# Designing a minibinder for Death-on-curing protein

The target is Death-on-curing protein.

Target sequence: MKRISVEQVIKLHDKLVGATGGHTGVRDFKLLESALNNAYATFDGRDLYEALEAKCANICFCMVYNHPFIDGNKRIGLYVMLILLEYNEMKLDFSQDDLVDLGLGIANGTYKQDYIQKWIIDHKV

Starting binder: SREEILERLEEKLDKVLKLSKEEGLSPDEAFGKLLRAVLDIISEMHEEGIENEDEALNEIIDIQVEYSEKVYSQ

A model of the two together, with the target as the first chain:
């Protein structure tokens, strides 16, 4: 699977949040590394998250749950997930309303990782 | 070519910036439109078989970052 680096994610986040008046910056670098790397974890030599959509959903969820940035964890989580899906050649079709609804459900704790994975599958072209 | 891909990204992002200046965009609208431009250009990169995709992705991110600053400052 093609990946995105911690440095690329920080760069994206800085302008995504800074321009909207939020506090930029990494709150916890170890939690950021964890959010981006947990998707590739193995147990007994097997991937915990085998499918591309499972890995990308895990990254999005962990970016929000781990709260590695001071602000904008939801937005960067969605951004990284959707970029990674496209970078790995999975095309999605969704409206602006679909994206807003997903973000709200993640932020308020309604949508967990399994829901995010289903959302990806349901919007696959 | 990679240069052509990046020029097309700039064209897509110029349209978002123009819309932002002329009509205004909510933060959610700006986010969605900036994201759509990046997703579309990544798709075009794959369709055209651009080499050194990691370097191309870095350049795509740099350009998107520059435009995000402009769009959100409206």
């Amino acid at each position: 699977m093609k990946r995105i680096s911690v440095e690329q994610v920080i760069k994206l986040h800085d302008k995504l949040v800074g321009a909207t008046g939020g506090h930029t910056g990494v709150r916890d670098f170890k939690l950021l590394e964890s959010a981006l790397n947990n998707a590739y974890a193995t147990f007994d030599g097997r991937d915990l998250y085998e499918a591309l959509e499972a890995k990308c959903a895990n990254i999005c969820f962990c970016m929000v749950y781990n709260h590695p940035f001071i602000d904008g964890n939801k937005r960067i989580g969605l951004y990284v997930m959707l970029i990674l899906l496209e970078y790995n050649e999975m095309k999605l079709d969704f409206s602006q309303d679909d994206l807003v609804d997903l973000g709200l459900g993640i932020a308020n704790g309604t949508y967990k990782q399994d829901y995010i994975q289903k959302w990806i599958i349901d919007h696959k072209v | 070519s990679r240069e052509e891909i990046l020029e097309r990204l700039e064209e897509k992002l110029d349209k978002v910036l123009k819309l932002s200046k002329e009509e205004g965009l909510s933060p959610d609208e700006a986010f969605g439109k900036l994201l759509r431009a990046v997703l579309d250009i990544i798709s075009e990169m794959h369709e055209e078989g651009i080499e050194n995709e990691d370097e191309a992705l870095n350049e795509i991110i740099d350009i998107q970052v520059e435009y995000s600053e402009k769009v959100y400052s409206q």

Every structure and binding outcome here is computed by a model, and none is measured.

## The rim and the binder's third helix

Step 1. Which label fits E29N+E53W: beneficial, detrimental or neutral?

Prediction: Neutral. Binder position 29 only grazes target Q96 with either side chain. At position 53, tryptophan gives up glutamate's salt bridge to target K2, but lies against target K2 and Y87 and makes a backbone hydrogen bond to the latter. The gains may offset the losses. The starting binder remains the best design so far.

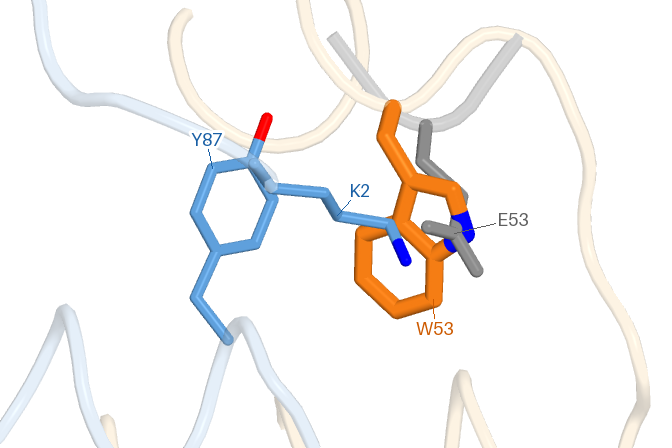
E53W beside target K2 and Y87, with the old side chain in gray, the new one in orange and target residues in blue. The close-ups each come from a single predicted structure, whose polar contacts are dashed; the description keeps to bonds found in a majority of the models.

Step 2. Is D62Y positive, negative or null for predicted affinity?

Prediction: Negative, most likely. Binder D62 forms a salt bridge with target K11, whereas tyrosine hardly reaches that lysine. Since this swap comes alone, it suggests that the charge pair is worth more here than a large, uncharged ring. D62 stays.

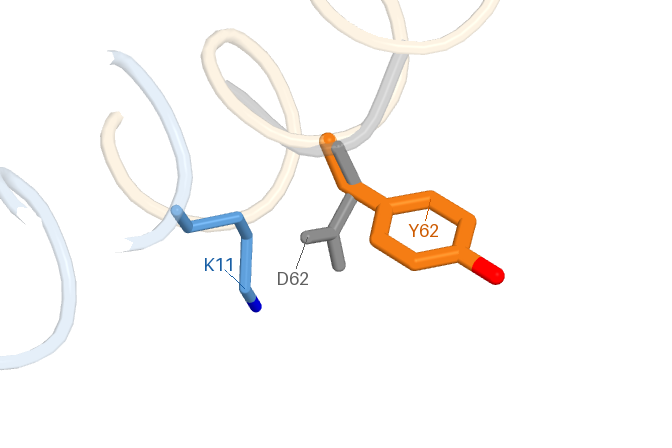
D62Y beside target K11.

Step 3. Is the D28L+Y72W variant expected to bind more tightly than the best design so far?

Prediction: No, less tightly. Leucine at binder position 28 keeps the backbone hydrogen bond to target Q96 and the contact with target V100. Binder Y72 rests on target L16, A19 and T20, but tryptophan retains only A19. The bigger ring may fit poorly, though the pairing leaves the blame uncertain. Neither swap is kept.

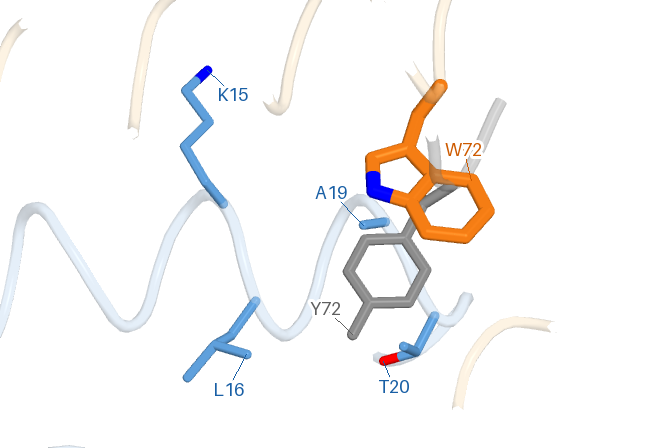
Y72W with target K15, L16, A19 and T20.

Step 4. Would you call G32N+E69W beneficial, detrimental or neutral?

Prediction: Detrimental, by a wide margin. Asparagine at binder position 32 meets target Q96 more fully than glycine does, but binder D28 loses its backbone hydrogen bond to that residue. Tryptophan at 69 trades a salt bridge with target K15 for a faint touch on target A19. Either loss could matter, and the pair is dropped.

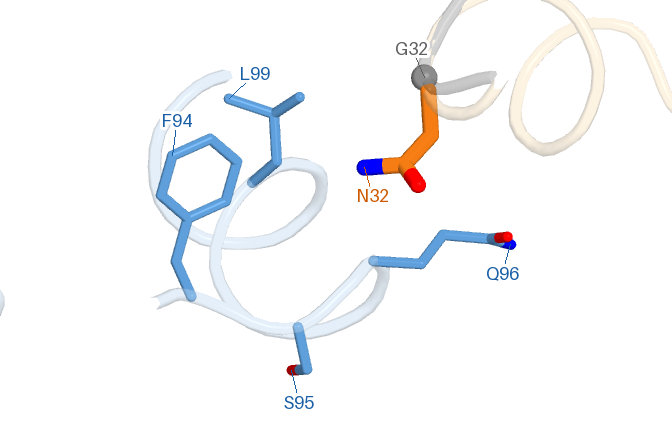
G32N near target F94, S95, Q96 and L99.

Step 5. How does E53T+L57M rate for modelled affinity: positive, negative or null?

Prediction: Negative, most likely. Threonine at binder position 53 loses the salt bridge to target K2, while methionine at 57 keeps leucine's contact with target Y87 and adds target I83. Binder H46 also exchanges its hydrogen bonds to the backbone of target E86 and Y87 for one to target E89. Step 1 tolerates losing the same salt bridge, so this rearrangement may be the greater cost. Both swaps are discarded.

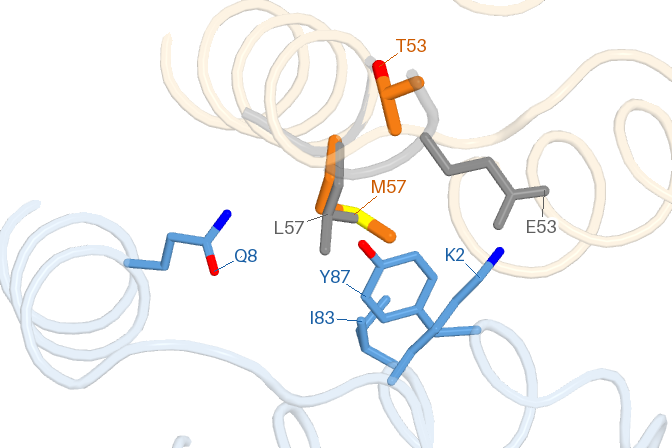
E53T+L57M among target K2, Q8, I83 and Y87.

## The hydrophobic center and its surroundings

Step 6. Does the model have V16A+E23N binding more tightly than the best design so far?

Prediction: No, far less tightly. Both positions lie in the binder's first helix and make no lasting contact with the target, before or after. Yet binder F31 loses target L78 and L99, and binder D28 loses target V100. One possible reading is that the first helix supports the binding helices, so changes there act indirectly. The pair is rejected.

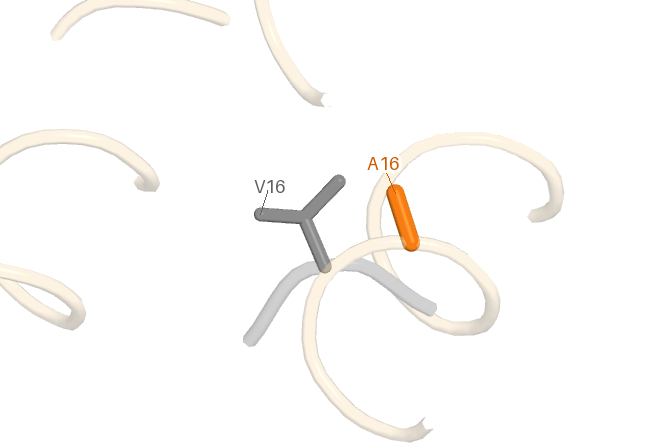
V16A, with no target residue close enough to be drawn.

Step 7. Is M45Y+Y72H best labelled beneficial, detrimental or neutral?

Prediction: Strongly detrimental. Binder M45, in the second helix, leans on target Y87, and tyrosine there finds no steady partner. Histidine at 72 keeps target A19 and T20 and hydrogen bonds to the A19 backbone, but lets go of target L16. The new bond apparently cannot make up for the pair's other effects, and neither swap carries forward.

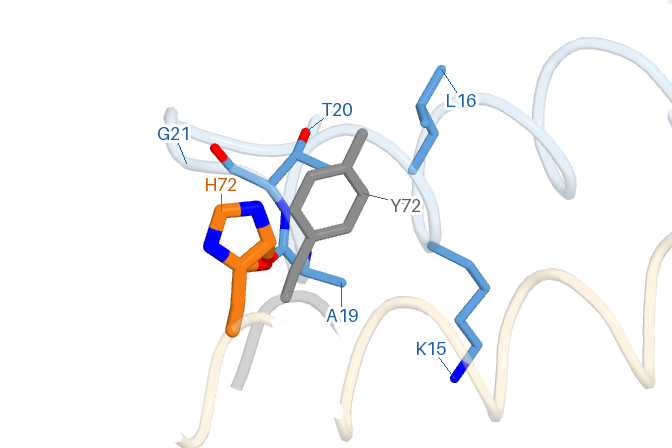
Y72H with target K15, L16, A19, T20 and G21.

Step 8. Would you rate F31Q positive, negative or null for predicted affinity?

Prediction: Negative, most likely. Binder F31, in the second helix, nestles among target L16, R75, L78, Y79 and L99. Glutamine gives up that packing and makes only a backbone hydrogen bond to target Y79. A polar amide seems a poor match for this largely greasy patch, so the swap is dropped.

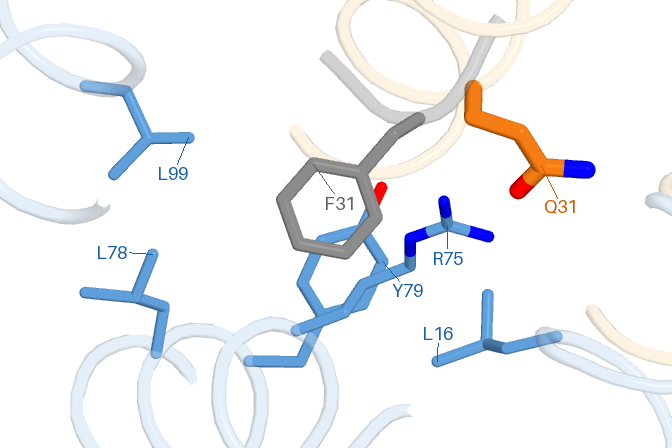
F31Q among target L16, R75, L78, Y79 and L99.

Step 9. Is L39D+E53L predicted to bind more tightly than the best design so far?

Prediction: No, far less tightly. The model cannot place this variant on the target with confidence, so its contacts are unknown. Before the swaps, binder L39 sits against target L82, I83, E86 and F94, and binder E53 pairs with target K2. Burying aspartate among hydrophobic residues and beside a glutamate is a plausible cause, although it is not tested alone. Neither swap is kept.

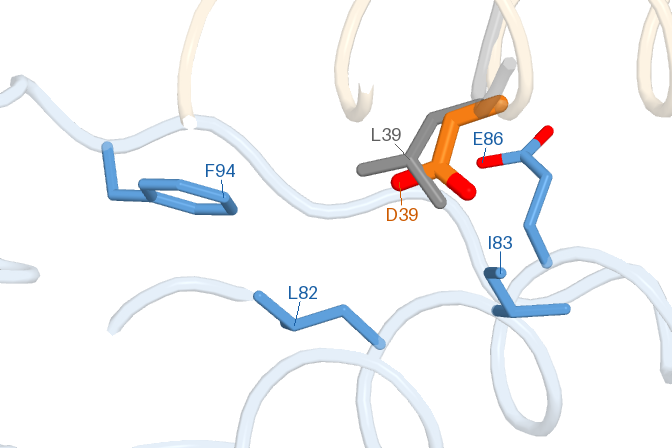
L39D with target L82, I83, E86 and F94.

Step 10. Which describes L34Y+L35F: beneficial, detrimental or neutral?

Prediction: Detrimental, and heavily so. Binder L34 just brushes target Y79, and tyrosine there holds no contact. Phenylalanine at 35 keeps target Y79 and L82 and adds I83, but binder F31, a helical turn away, loses target L78 and L99. The added bulk may displace neighboring packing. Both leucines stay.

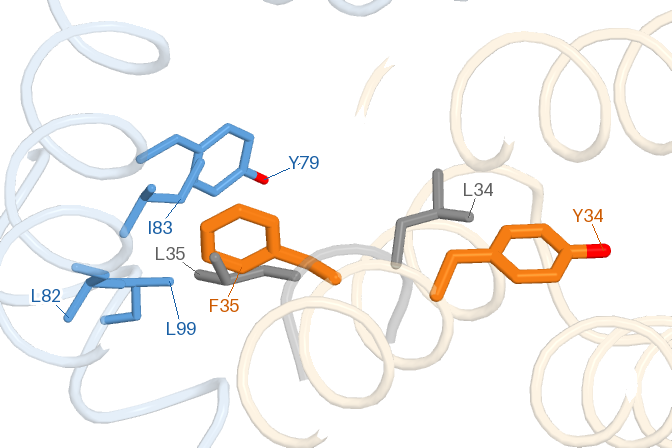
L34Y+L35F near target Y79, L82, I83 and L99.

## Around target K15, L16 and Y79

Step 11. For computed affinity, is Q64M+E69Y positive, negative or null?

Prediction: Strongly negative, most likely. Binder Q64 touches and hydrogen bonds to target Y79, whereas methionine merely skims target L12. Tyrosine at 69 lies against target K15 but cannot reproduce glutamate's salt bridge. Each swap removes a polar interaction, which may explain the drop, and the starting binder is still the best design so far.

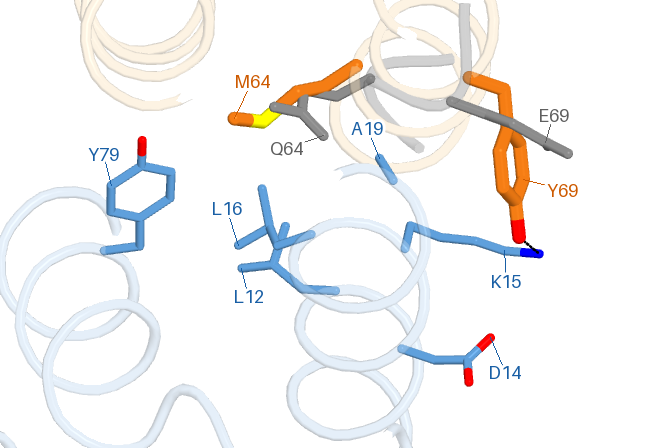
Q64M+E69Y with target L12, K15 and Y79 among the residues drawn.

Step 12. Is the G32D+S68V variant expected to bind more tightly than the best design so far?

Prediction: Yes, more tightly. Binder S68 scarcely meets target A19, while valine settles onto target K15 and L16, plausibly suiting their nonpolar carbons. Aspartate at 32 presses against target Q96, which glycine only grazes, and binder R36 gains a hydrogen bond to the backbone of target F94. Some contacts go, including binder D28's bond to target Q96. Neither swap can be credited alone, and both carry forward.

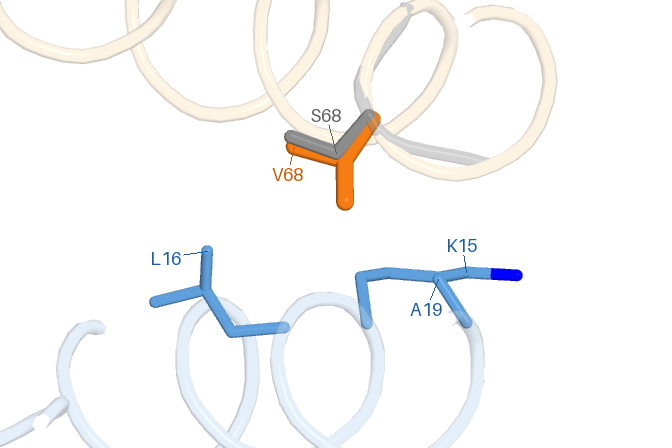
S68V beside target K15, L16 and A19.

Step 13. Which label fits F31L: beneficial, detrimental or neutral?

Prediction: Beneficial. Binder F31 now contacts target L16, R75, Y79 and L99. Leucine lies against target L16, A19 and R75 and makes a backbone hydrogen bond to Y79. Binder D28 and D32 also gain salt bridges to target R75. Taken with step 8, this suggests that the site prefers a hydrophobic residue, and that a smaller one lets the nearby acids reach the arginine. F31L joins the best design so far.

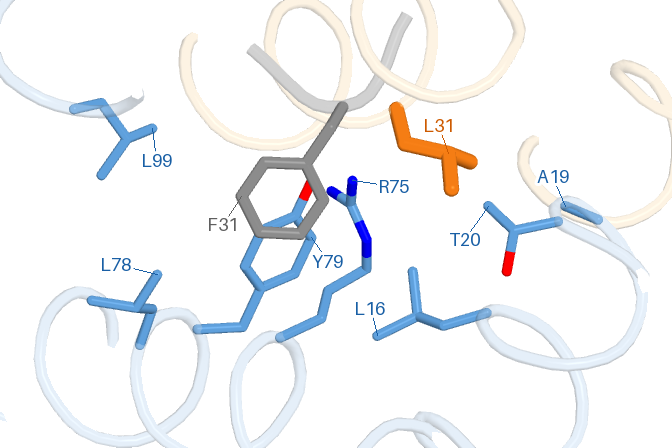
F31L among target L16, A19, R75, Y79 and their neighbors.

## Along the second helix and at the ends of the third

Step 14. How does S43G+E53Q rate for predicted affinity: positive, negative or null?

Prediction: Null, most likely. Glycine at binder position 43 loses most of serine's contact with target E86. Glutamine at 53 turns the salt bridge with target K2 into a hydrogen bond, again suggesting that a charge is dispensable there. The pair is not adopted.

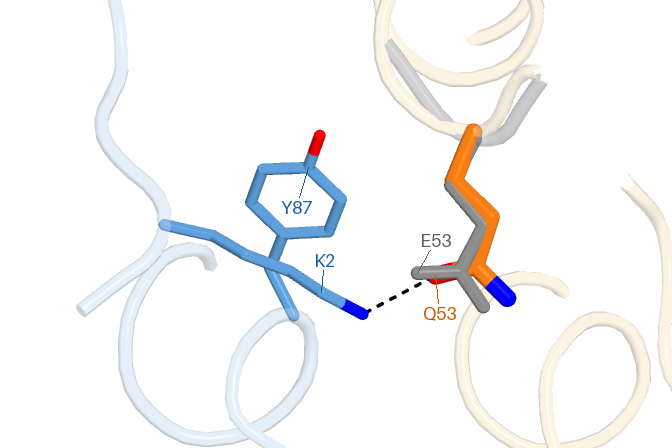
E53Q beside target K2 and Y87.

Step 15. Does the model have S43G+Y72A binding more tightly than the best design so far?

Prediction: Yes, more tightly. Glycine at binder position 43 again hardly reaches target E86. Binder Y72 by now rests on target G18 and A19, and alanine keeps just A19. Elsewhere, binder E69 gains packing against target K15, and binder L31 loses target R75. These contacts do not readily explain the gain. Step 14 points toward Y72A as its source, without isolating it. Both swaps carry forward.

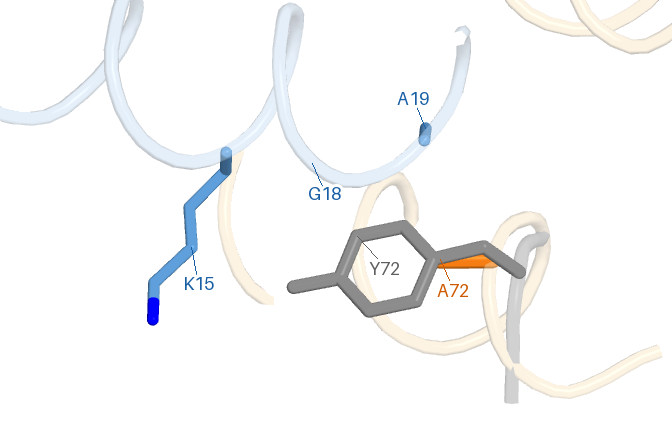
Y72A near target K15, G18 and A19.

Step 16. Would you call L35Q beneficial, detrimental or neutral?

Prediction: Detrimental, by a wide margin. Binder L35 sits on target Y79 and I83. Glutamine keeps Y79 and hydrogen bonds to target R75, but loses I83, while binder L31 and D32 lose their backbone hydrogen bonds to target Y79. A polar group seems to unsettle this hydrophobic center even when it finds a partner. L35 stays.

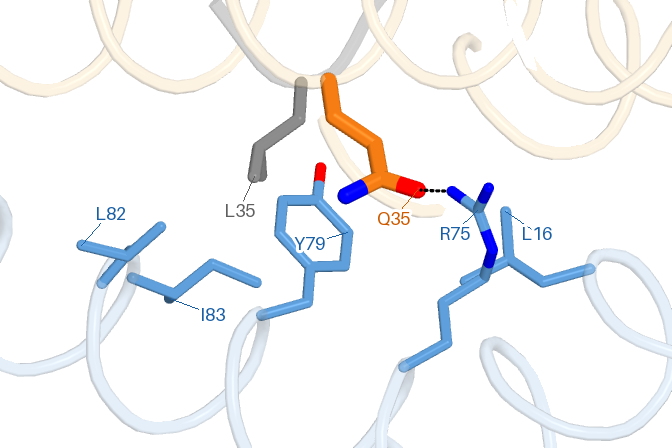
L35Q among target L16, R75, Y79, L82 and I83.

Step 17. Is G43R+E53M positive, negative or null for modelled affinity?

Prediction: Null, most likely. Where glycine makes little contact, arginine at binder position 43 forms a salt bridge with target E86, touches target K91 and hydrogen bonds to the backbone of target L92. Methionine at 53 replaces the salt bridge to target K2 with packing against K2 and Y87. However, binder L39 loses target E86, and binder M45 and H46 stop leaning on target Y87, perhaps cancelling the gains. Neither swap is kept.

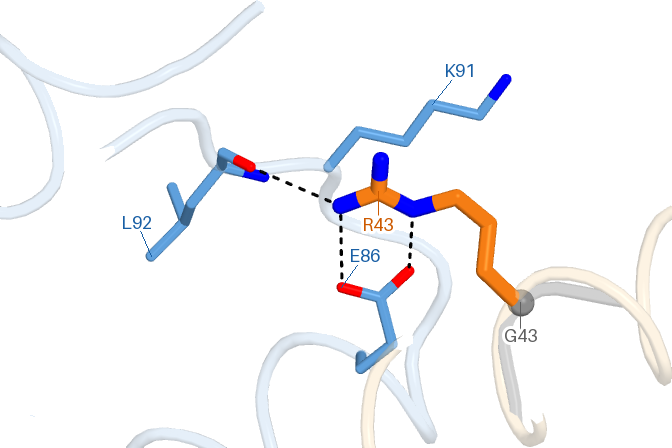
G43R beside target E86, K91 and L92.

## The whole interface

The best design overall carries F31L+G32D+S43G+S68V+Y72A. It is predicted to bind far better than the starting binder, and the model is confident in its interface.

Final binder: SREEILERLEEKLDKVLKLSKEEGLSPDEALDKLLRAVLDIIGEMHEEGIENEDEALNEIIDIQVEYVEKVASQ

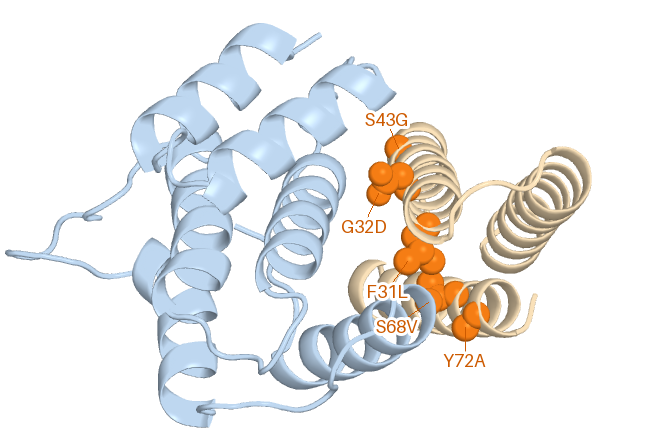
The whole final complex, with the target in pale blue, the binder in pale orange and side chains that differ from the start as orange spheres.

The predictions favor a row of moderately sized hydrophobic side chains on the binder's second helix. Leucines at 31, 35 and 39 cover target L16, A19, Y79, L82 and I83, and binder I42, M45, H46 and L57 gather around target Y87. On the third helix, binder I61, V65 and V68 follow the target surface from Q8 to L16. Valine at 68 and alanine at 72 are favored, though each arrives as half of a pair.

Around that center, the predictions favor acids facing the target's basic residues: binder D28 and D32 at target R75, binder D62 at target K11, and binder E69 at target K15. Binder positions 43 and 53 appear more permissive, and extra contacts there bring no clear predicted gain.

The clearest things to avoid are polar glutamine at binder positions 31 or 35 and tyrosine in place of the acid at 62. With less certainty, the paired swaps also argue against a charge at 39, bulky rings at 34, 35, 45 or 69, tryptophan or histidine at 72, and treating the first helix as free to change merely because it lies away from the target.